Nanobody Replacements at the Surface of CcdB

An arginine, long and positively charged, stood out on one β-strand of the target, the bacterial toxin CcdB.

Target sequence: MQYKVYRNNGNSNSYPYLLNIQSDIIGELHTRLVIPLFPLHKIARPPARRLTPIVTIEGNDYLIMTHEMASVRRSQLGHEVMDAQVYRKTIKDAVDFLLDGF

Starting nanobody: DVQLVESGGGLVQPGGSLRLSCAASGFTSDNYAMGWFRQAPGKEREFIGAIQWRFGFTWYAYSEKGRFTISRDNSKNTLYLQMNSLRPEDTAVYYCAARELLREGGLRYKYWGQGTLVTVSS

Structure prediction before any mutation:
Amino acid sequence: MQYKVYRNNGNSNSYPYLLNIQSDIIGELHTRLVIPLFPLHKIARPPARRLTPIVTIEGNDYLIMTHEMASVRRSQLGHEVMDAQVYRKTIKDAVDFLLDGF
Amino acid sequence: DVQLVESGGGLVQPGGSLRLSCAASGFTSDNYAMGWFRQAPGKEREFIGAIQWRFGFTWYAYSEKGRFTISRDNSKNTLYLQMNSLRPEDTAVYYCAARELLREGGLRYKYWGQGTLVTVSS
């Protein structure tokens, strides 16, 4: 589901969580467009503050690495850990900034 | 077929500087990320930093804060790693890697160069 955060079932100690940004209307595909989450404490200089918003999951802070947006198989999305709907405007702003520079 | 070729490695004294290059070819779009990794003897491969090619955004691992700079030359399709204030612990084989964004399985760096050795010693 769009704007849900899932555990990454892939081989990813680097990206423990995936944010699904694919519209539910496009739900017949075998893949999902996702933004990986990266632990805040492991990165020194993110590309831009507006591009990489911060979310908190189970008491730890993560960067939404919008510039690393990727397509993954549906099976790579594990169990849901968070509903990020409250971040929808912030996430859309980051994606718009990536695509348009605004 | 994507190919990555690193160059510019060598012997450098502590406190010195070195610029690595990675020539890329075979991409069908500019929607990819390229990164630098290193592997010292007996250690796991370590992420240094990366650039999103189309838009030029860079990000860096915490451990390399401030000493290394990633840049690119779009006209030559070449990635650079400028390394300053080098220390003996920076001795490693340095690899460039790439992943195509917005493709199935695109969270992993799938394409790797052969590596270039950097030795920092007196």
């Amino acid at each position: 589901m769009q704007y849900k955060v899932y555990r990454n079932n892939g081989n990813s100690n680097s990206y423990p969580y995936l944010l699904n940004i694919q519209s539910d209307i496009i739900g017949e595909l075998h893949t999902r467009l996702v933004i990986p989450l990266f632990p805040l404490h492991k990165i020194a200089r993110p590309p831009a503050r507006r591009l990489t918003p911060i979310v908190t999951i189970e008491g730890n802070d993560y960067l939404i690495m919008t510039h690393e947006m990727a397509s993954v198989r549906r099976s790579q999305l594990g169990h849901e850990v968070m509903d990020a709907q409250v971040y929808r405007k912030t996430i859309k702003d980051a994606v718009d900034f990536l695509l348009d520079g605004f | 077929d994507v190919q990555l070729v690193e160059s510019g490695g060598g012997l450098v004294q502590p406190g010195g500087s070195l610029r690595l290059s990675c020539a890329a070819s075979g991409f069908t779009s500019d929607n990819y990320a390229m990164g630098w990794f290193r592997q010292a003897p007996g250690k796991e491969r370590e992420f240094i930093g990366a650039i999103q090619w189309r838009f030029g955004f860079t990000w860096y691992a915490y451990s390399e804060k401030g000493r290394f700079t990633i840049s690119r030359d779009n006209s030559k399709n070449t990635l650079y790693l400028q390394m300053n204030s080098l220390r003996p612990e920076d001795t490693a084989v340095y690899y460039c890697a790439a992943r195509e964004l917005l493709r199935e399985g695109g969270l992993r760096y799938k394409y790797w160069g052969q590596g270039t050795l950097v030795t920092v010693s007196s």

That arginine was R73, with each chain numbered sequentially rather than by an antibody scheme. All structures were computed, and each replacement's effect was inferred from the predicted interface, not measured. Every mutant was built on the working design, meaning the best nanobody so far. Replacements always belonged to the binder and lay in its binding loops, or CDRs.

Mutant 1. G105T put a branched side chain on a CDR3 glycine, whose contacts were unknown because the starting nanobody could not be placed reliably. The mutant was a poorer predicted binder and was dropped. Its placement was also uncertain, so no contact explained the result.

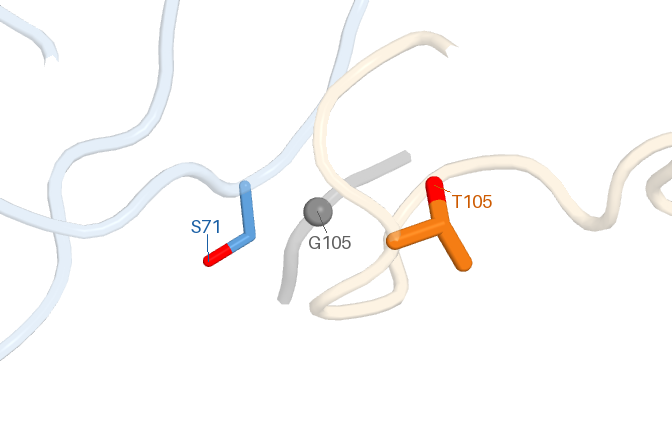
G105T is shown near target S71, with the old residue gray, the new one orange and the target blue. Only one of the repeated predictions is pictured each time, with dashes for its possible hydrogen bonds; a bond that most other predictions lack is treated as absent in the text.

Mutant 2. W59L shrank an aromatic residue in CDR2, while L107Q made a CDR3 leucine polar; neither original had assignable contacts. The pair was expected to hurt binding and was set aside. The complex remained ill defined, and the two effects could not be separated.

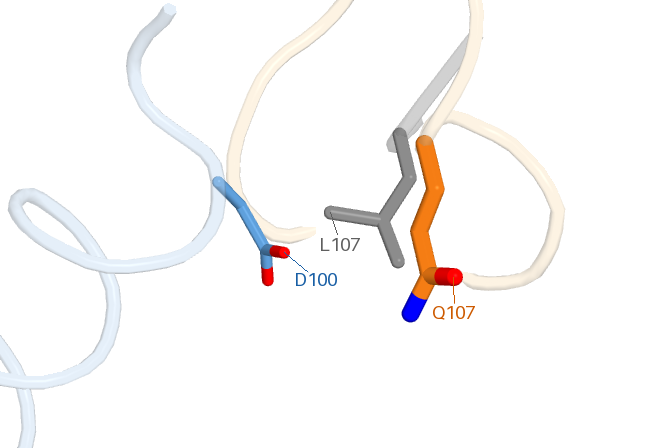
L107Q is shown near target D100, with the old binder laid onto the new pose.

Mutant 3. W59Q exchanged the same tryptophan, its partners still unknown, for a polar amide. This was predicted to impair binding, so the starting sequence stayed. Lost hydrophobic surface may have mattered, but there was no dependable structure to check.

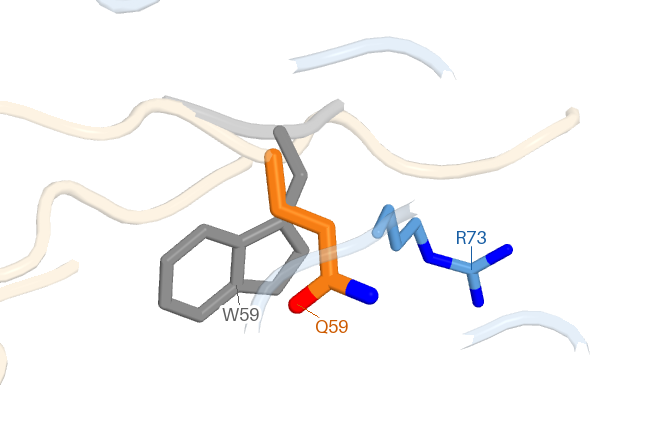
W59Q is shown near target R73, with the old binder laid onto the new pose.

Mutant 4. G105R gave the unplaced CDR3 glycine a long, positive side chain. The modelled interface improved greatly, and this became the working design. The nanobody now had a definite position, with its R105 close to target R73. Like charges repel, so that proximity did not explain the gain.

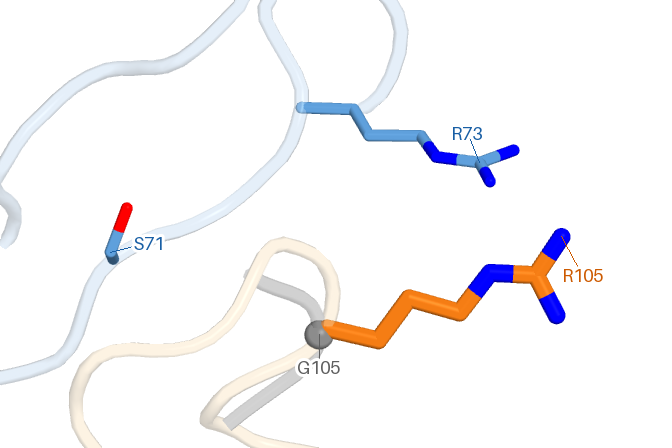
G105R is shown with target S71 and R73.

Mutant 5. F57I replaced a CDR2 ring that rested against target P47, L51, H67 and L98. The mutant was a better predicted binder, and the replacement was kept. Isoleucine retained target P47, L51 and H67 but traded L98 for F102. A compact, branched side chain perhaps fitted this largely hydrophobic patch more comfortably.

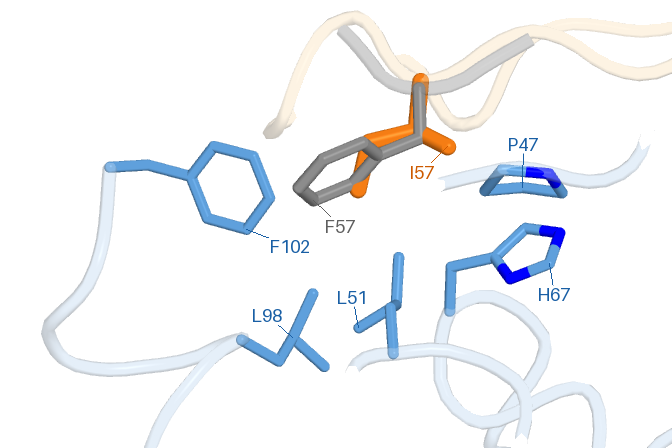
F57I is shown among target P47, L51, H67, L98 and F102.

Mutant 6. R99Y changed a CDR3 arginine that hydrogen-bonded to target Y15 and formed a salt bridge with target E68. It was predicted to be severely damaging and was discarded. The nanobody could no longer be placed with confidence, plausibly because neutral tyrosine could not supply the charge that complemented E68.

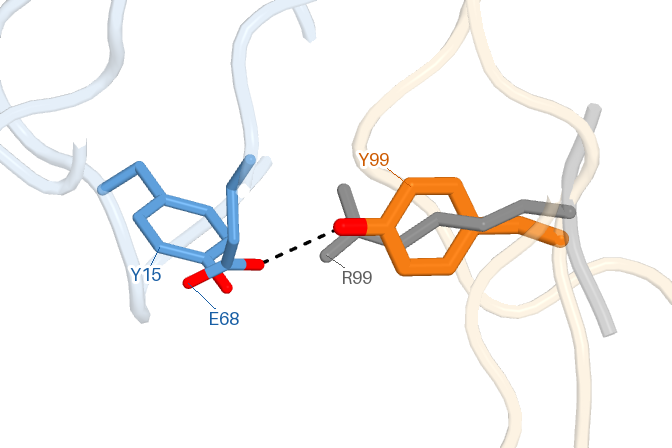
R99Y is shown with target Y15 and E68.

Mutant 7. E104F and L107F put two rings into CDR3. Binder E104 had hydrogen-bonded to target H30, leaned on T31 and R73, and held R73 through a salt bridge and a backbone hydrogen bond. Binder L107 had covered target P36, A70 and V72. The modelled interface deteriorated sharply, and neither was kept. Binder F107 additionally reached target Y15, L18 and V34, but binder F104 only grazed the surface, and binder R99 lost its bond to Y15. The lost polar contacts probably outweighed the added packing, although neither replacement was tested alone.

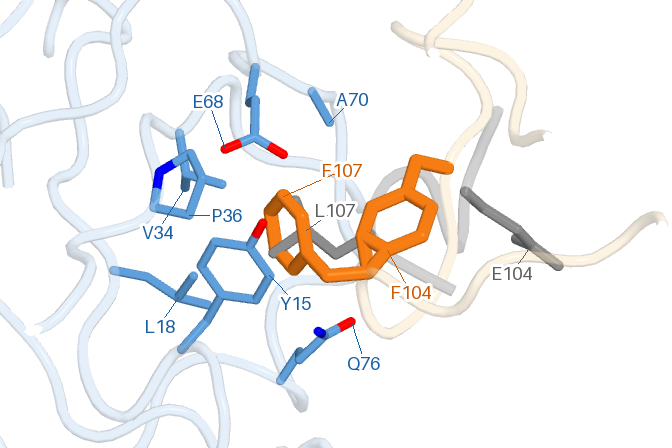
L107F and E104F are shown with target Y15, L18, V34, P36 and A70.

Mutant 8. F55L and W59D removed two CDR2 rings. The first had touched target L98, and the second had spread across target I43, M65, H67 and E68. The pair was expected to hurt badly and was rejected. No reliable complex emerged. Aspartate would have sacrificed packing and brought negative charge near target E68, though F55L may also have contributed.

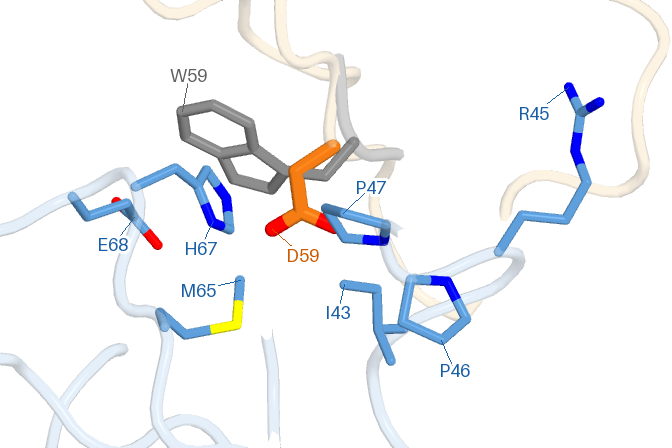
W59D is shown near target I43, M65, H67 and E68, with the mutant laid onto the earlier design's pose.

Mutant 9. R103G and R105G stripped two CDR3 side chains, one brushing target S71 and V72, the other near target R73. This much poorer predicted binder was not retained. Binder G103 made a backbone hydrogen bond to target S71, and G105 skimmed it, while contacts from other binder residues to target Y15, A70 and F102 disappeared. Two glycines may have left the loop too flexible.

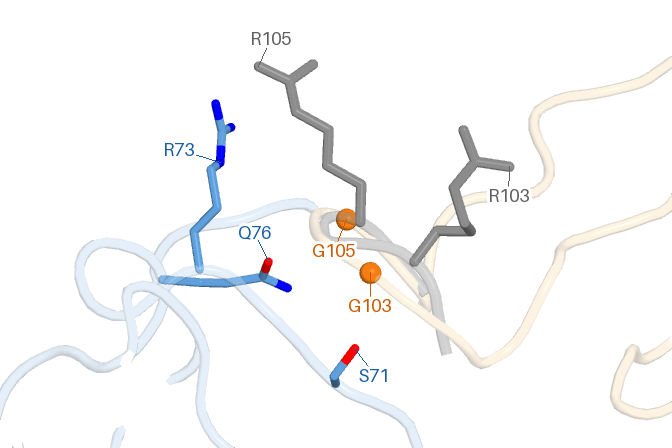
R105G and R103G are shown with target S71, R73 and Q76.

Mutant 10. E104H altered only the CDR3 glutamate that engaged target H30, T31 and R73. It was predicted to impair binding, so glutamate stayed. Histidine still lay against R73 and hydrogen-bonded to it, but the salt bridge and the H30 and T31 contacts were gone. This suggested that hydrogen bonding could not fully substitute for a negative charge.

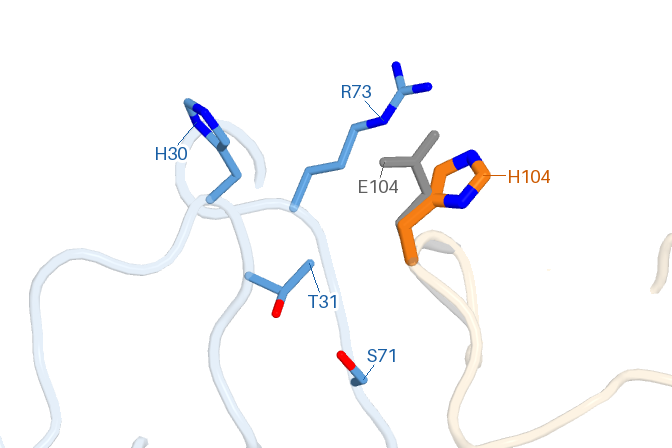
E104H is shown with target H30, T31, S71 and R73.

Mutant 11. L102T placed a smaller, polar residue where a CDR3 leucine lightly touched target L33 and S71. The modelled interface deteriorated, and leucine remained. Threonine only brushed S71, and binder I57 lost contact with target F102. These small shifts offered no clear explanation.

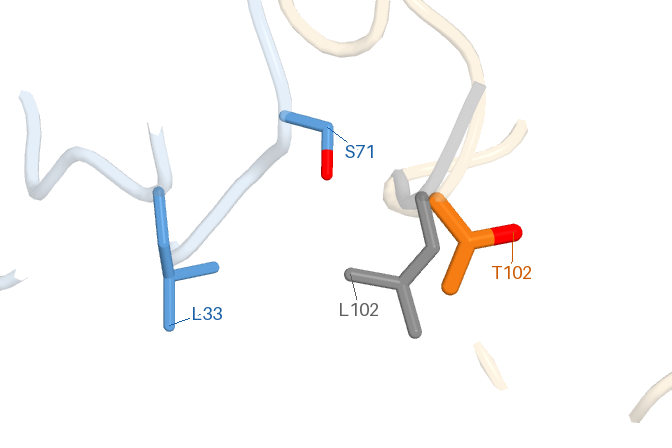
L102T is shown with target L33 and S71.

Mutant 12. R105S removed the CDR3 positive charge beside target R73. It was expected to hurt and was not adopted. Serine grazed target S71, and binder L107 gained contact with target L18. The contacts again failed to explain the preference for arginine, which may have acted through loop shape.

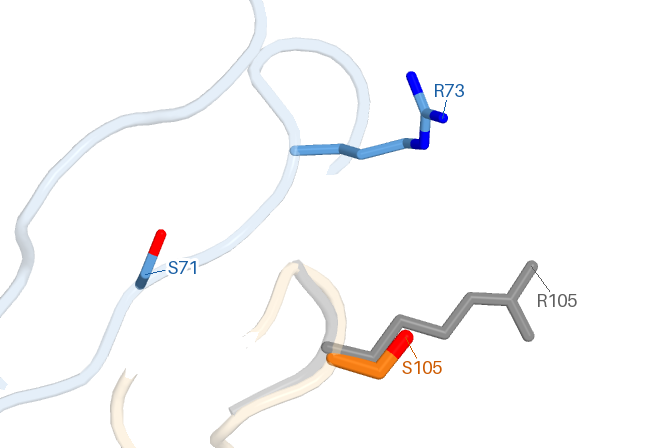
R105S is shown with target S71 and R73.

Mutant 13. R103S shortened the CDR3 arginine that just reached target S71 and V72. The result was a poorer predicted binder, leaving the working design unchanged. Serine kept the same faint contacts, and binder L107 picked up target L18, so the cause was not evident at the interface.

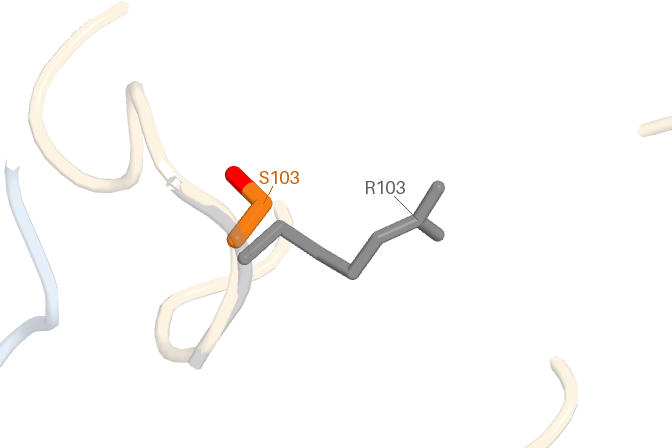
R103S is shown with no target residue close enough to draw.

Mutant 14. R103G and L107E changed that same arginine and the CDR3 leucine lying on target P36, A70 and V72. The combination was predicted to be highly damaging and was dropped. The nanobody's placement became uncertain. Burying a charge against hydrophobic residues was a likely cost, but the glycine could have shared responsibility.

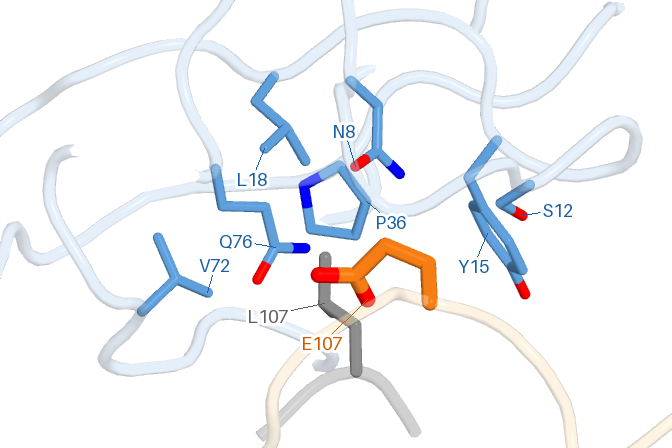
L107E is shown near target Y15, L18, P36 and V72.

Mutant 15. F55Y added a hydroxyl to the CDR2 ring on target L98, and R99K exchanged the CDR3 partner of target Y15 and E68. Together they were predicted to improve binding, and both entered the working design. Each preserved its predecessor's contacts. Binder Y60 gained a backbone hydrogen bond with target R45, and binder L101 met target E68, while binder I57 lost target F102. The nanobody may have seated itself better, but neither replacement could be credited individually.

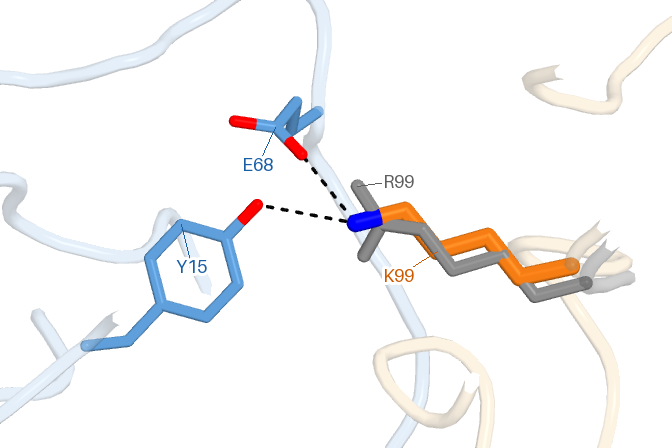
R99K is shown with target Y15 and E68.

Mutant 16. R103Y installed a ring at a CDR3 position that now brushed only target S71. The modelled interface deteriorated greatly, so arginine was retained. Tyrosine made similarly little contact, but binder E104 lost its salt bridge, packing and backbone bond with target R73, pairing with the S71 backbone instead. Binder G106 also bonded to target Q76. The replacement apparently rearranged the loop at its neighbour's expense.

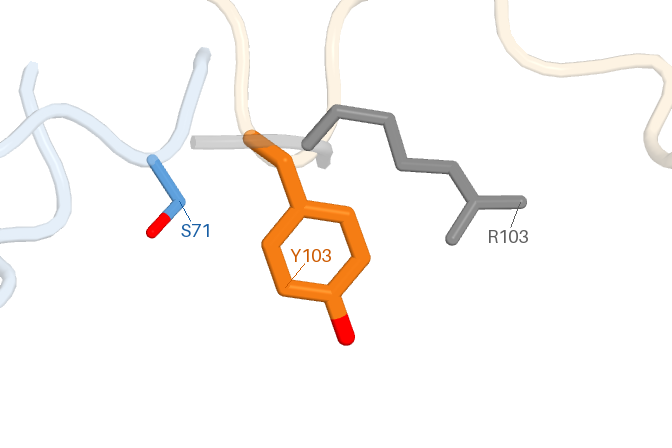
R103Y is shown with target S71.

Mutant 17. L101M changed a CDR3 leucine that lay against target E68 and A70 and paired with the backbone of target S71. It was predicted to impair binding and was not kept. Methionine preserved the backbone bond and A70 contact but shifted from target E68 to M69. Branched leucine may have fitted better than this more flexible chain.

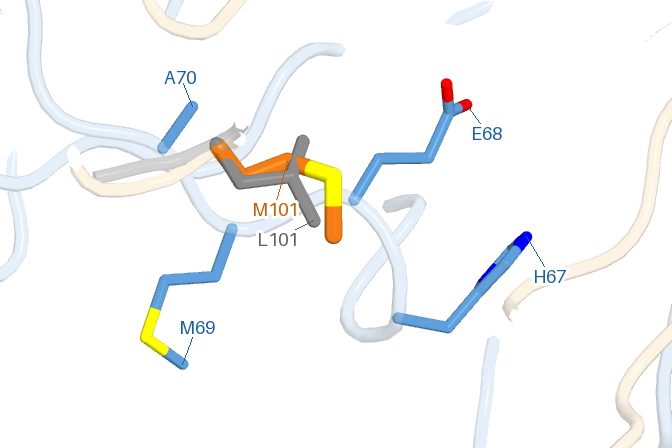
L101M is shown with target H67, E68, M69 and A70.

The best design overall was mutant 15, carrying F55Y, F57I, R99K and G105R. It was a far better predicted binder than the start, with a confidently modelled interface.

Final sequence: DVQLVESGGGLVQPGGSLRLSCAASGFTSDNYAMGWFRQAPGKEREFIGAIQWRYGITWYAYSEKGRFTISRDNSKNTLYLQMNSLRPEDTAVYYCAAKELLRERGLRYKYWGQGTLVTVSS

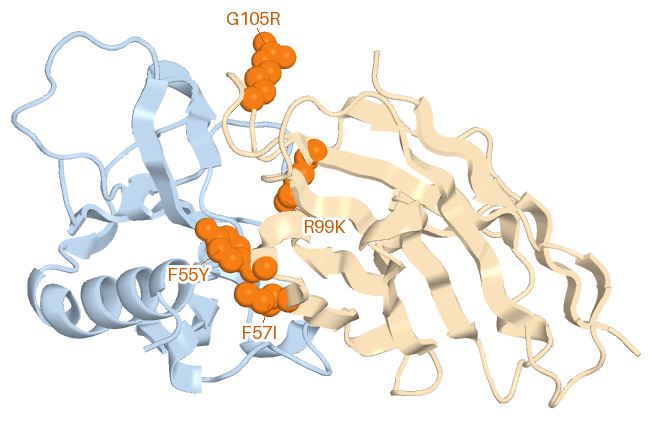
The final complex is shown with the target pale blue, the binder pale orange and the side chains that differ from the start as orange spheres.

Against CcdB, the predictions favored two complementary charges in CDR3: a positive residue at binder position 99 for target E68 and Y15, and glutamate at 104 for target R73. Backbone hydrogen bonds joined this loop to target S71 and R73. The binder's unvaried framework also engaged the target's K42 to R45 segment.

Around these polar contacts, the predictions favored hydrophobic packing: binder I57 against target P47, L51 and H67, and binder L101 against target A70. The best design also kept a ring at 55, a broad tryptophan at 59 and leucine at 107, although the evidence there came from paired replacements or uncertain structures.

The predictions argued against removing either salt bridge or introducing acids at binder positions 59 and 107, the latter changes seen only in pairs. They also favored keeping binder L102, R103 and R105, which hardly engaged the target yet outperformed every alternative tried.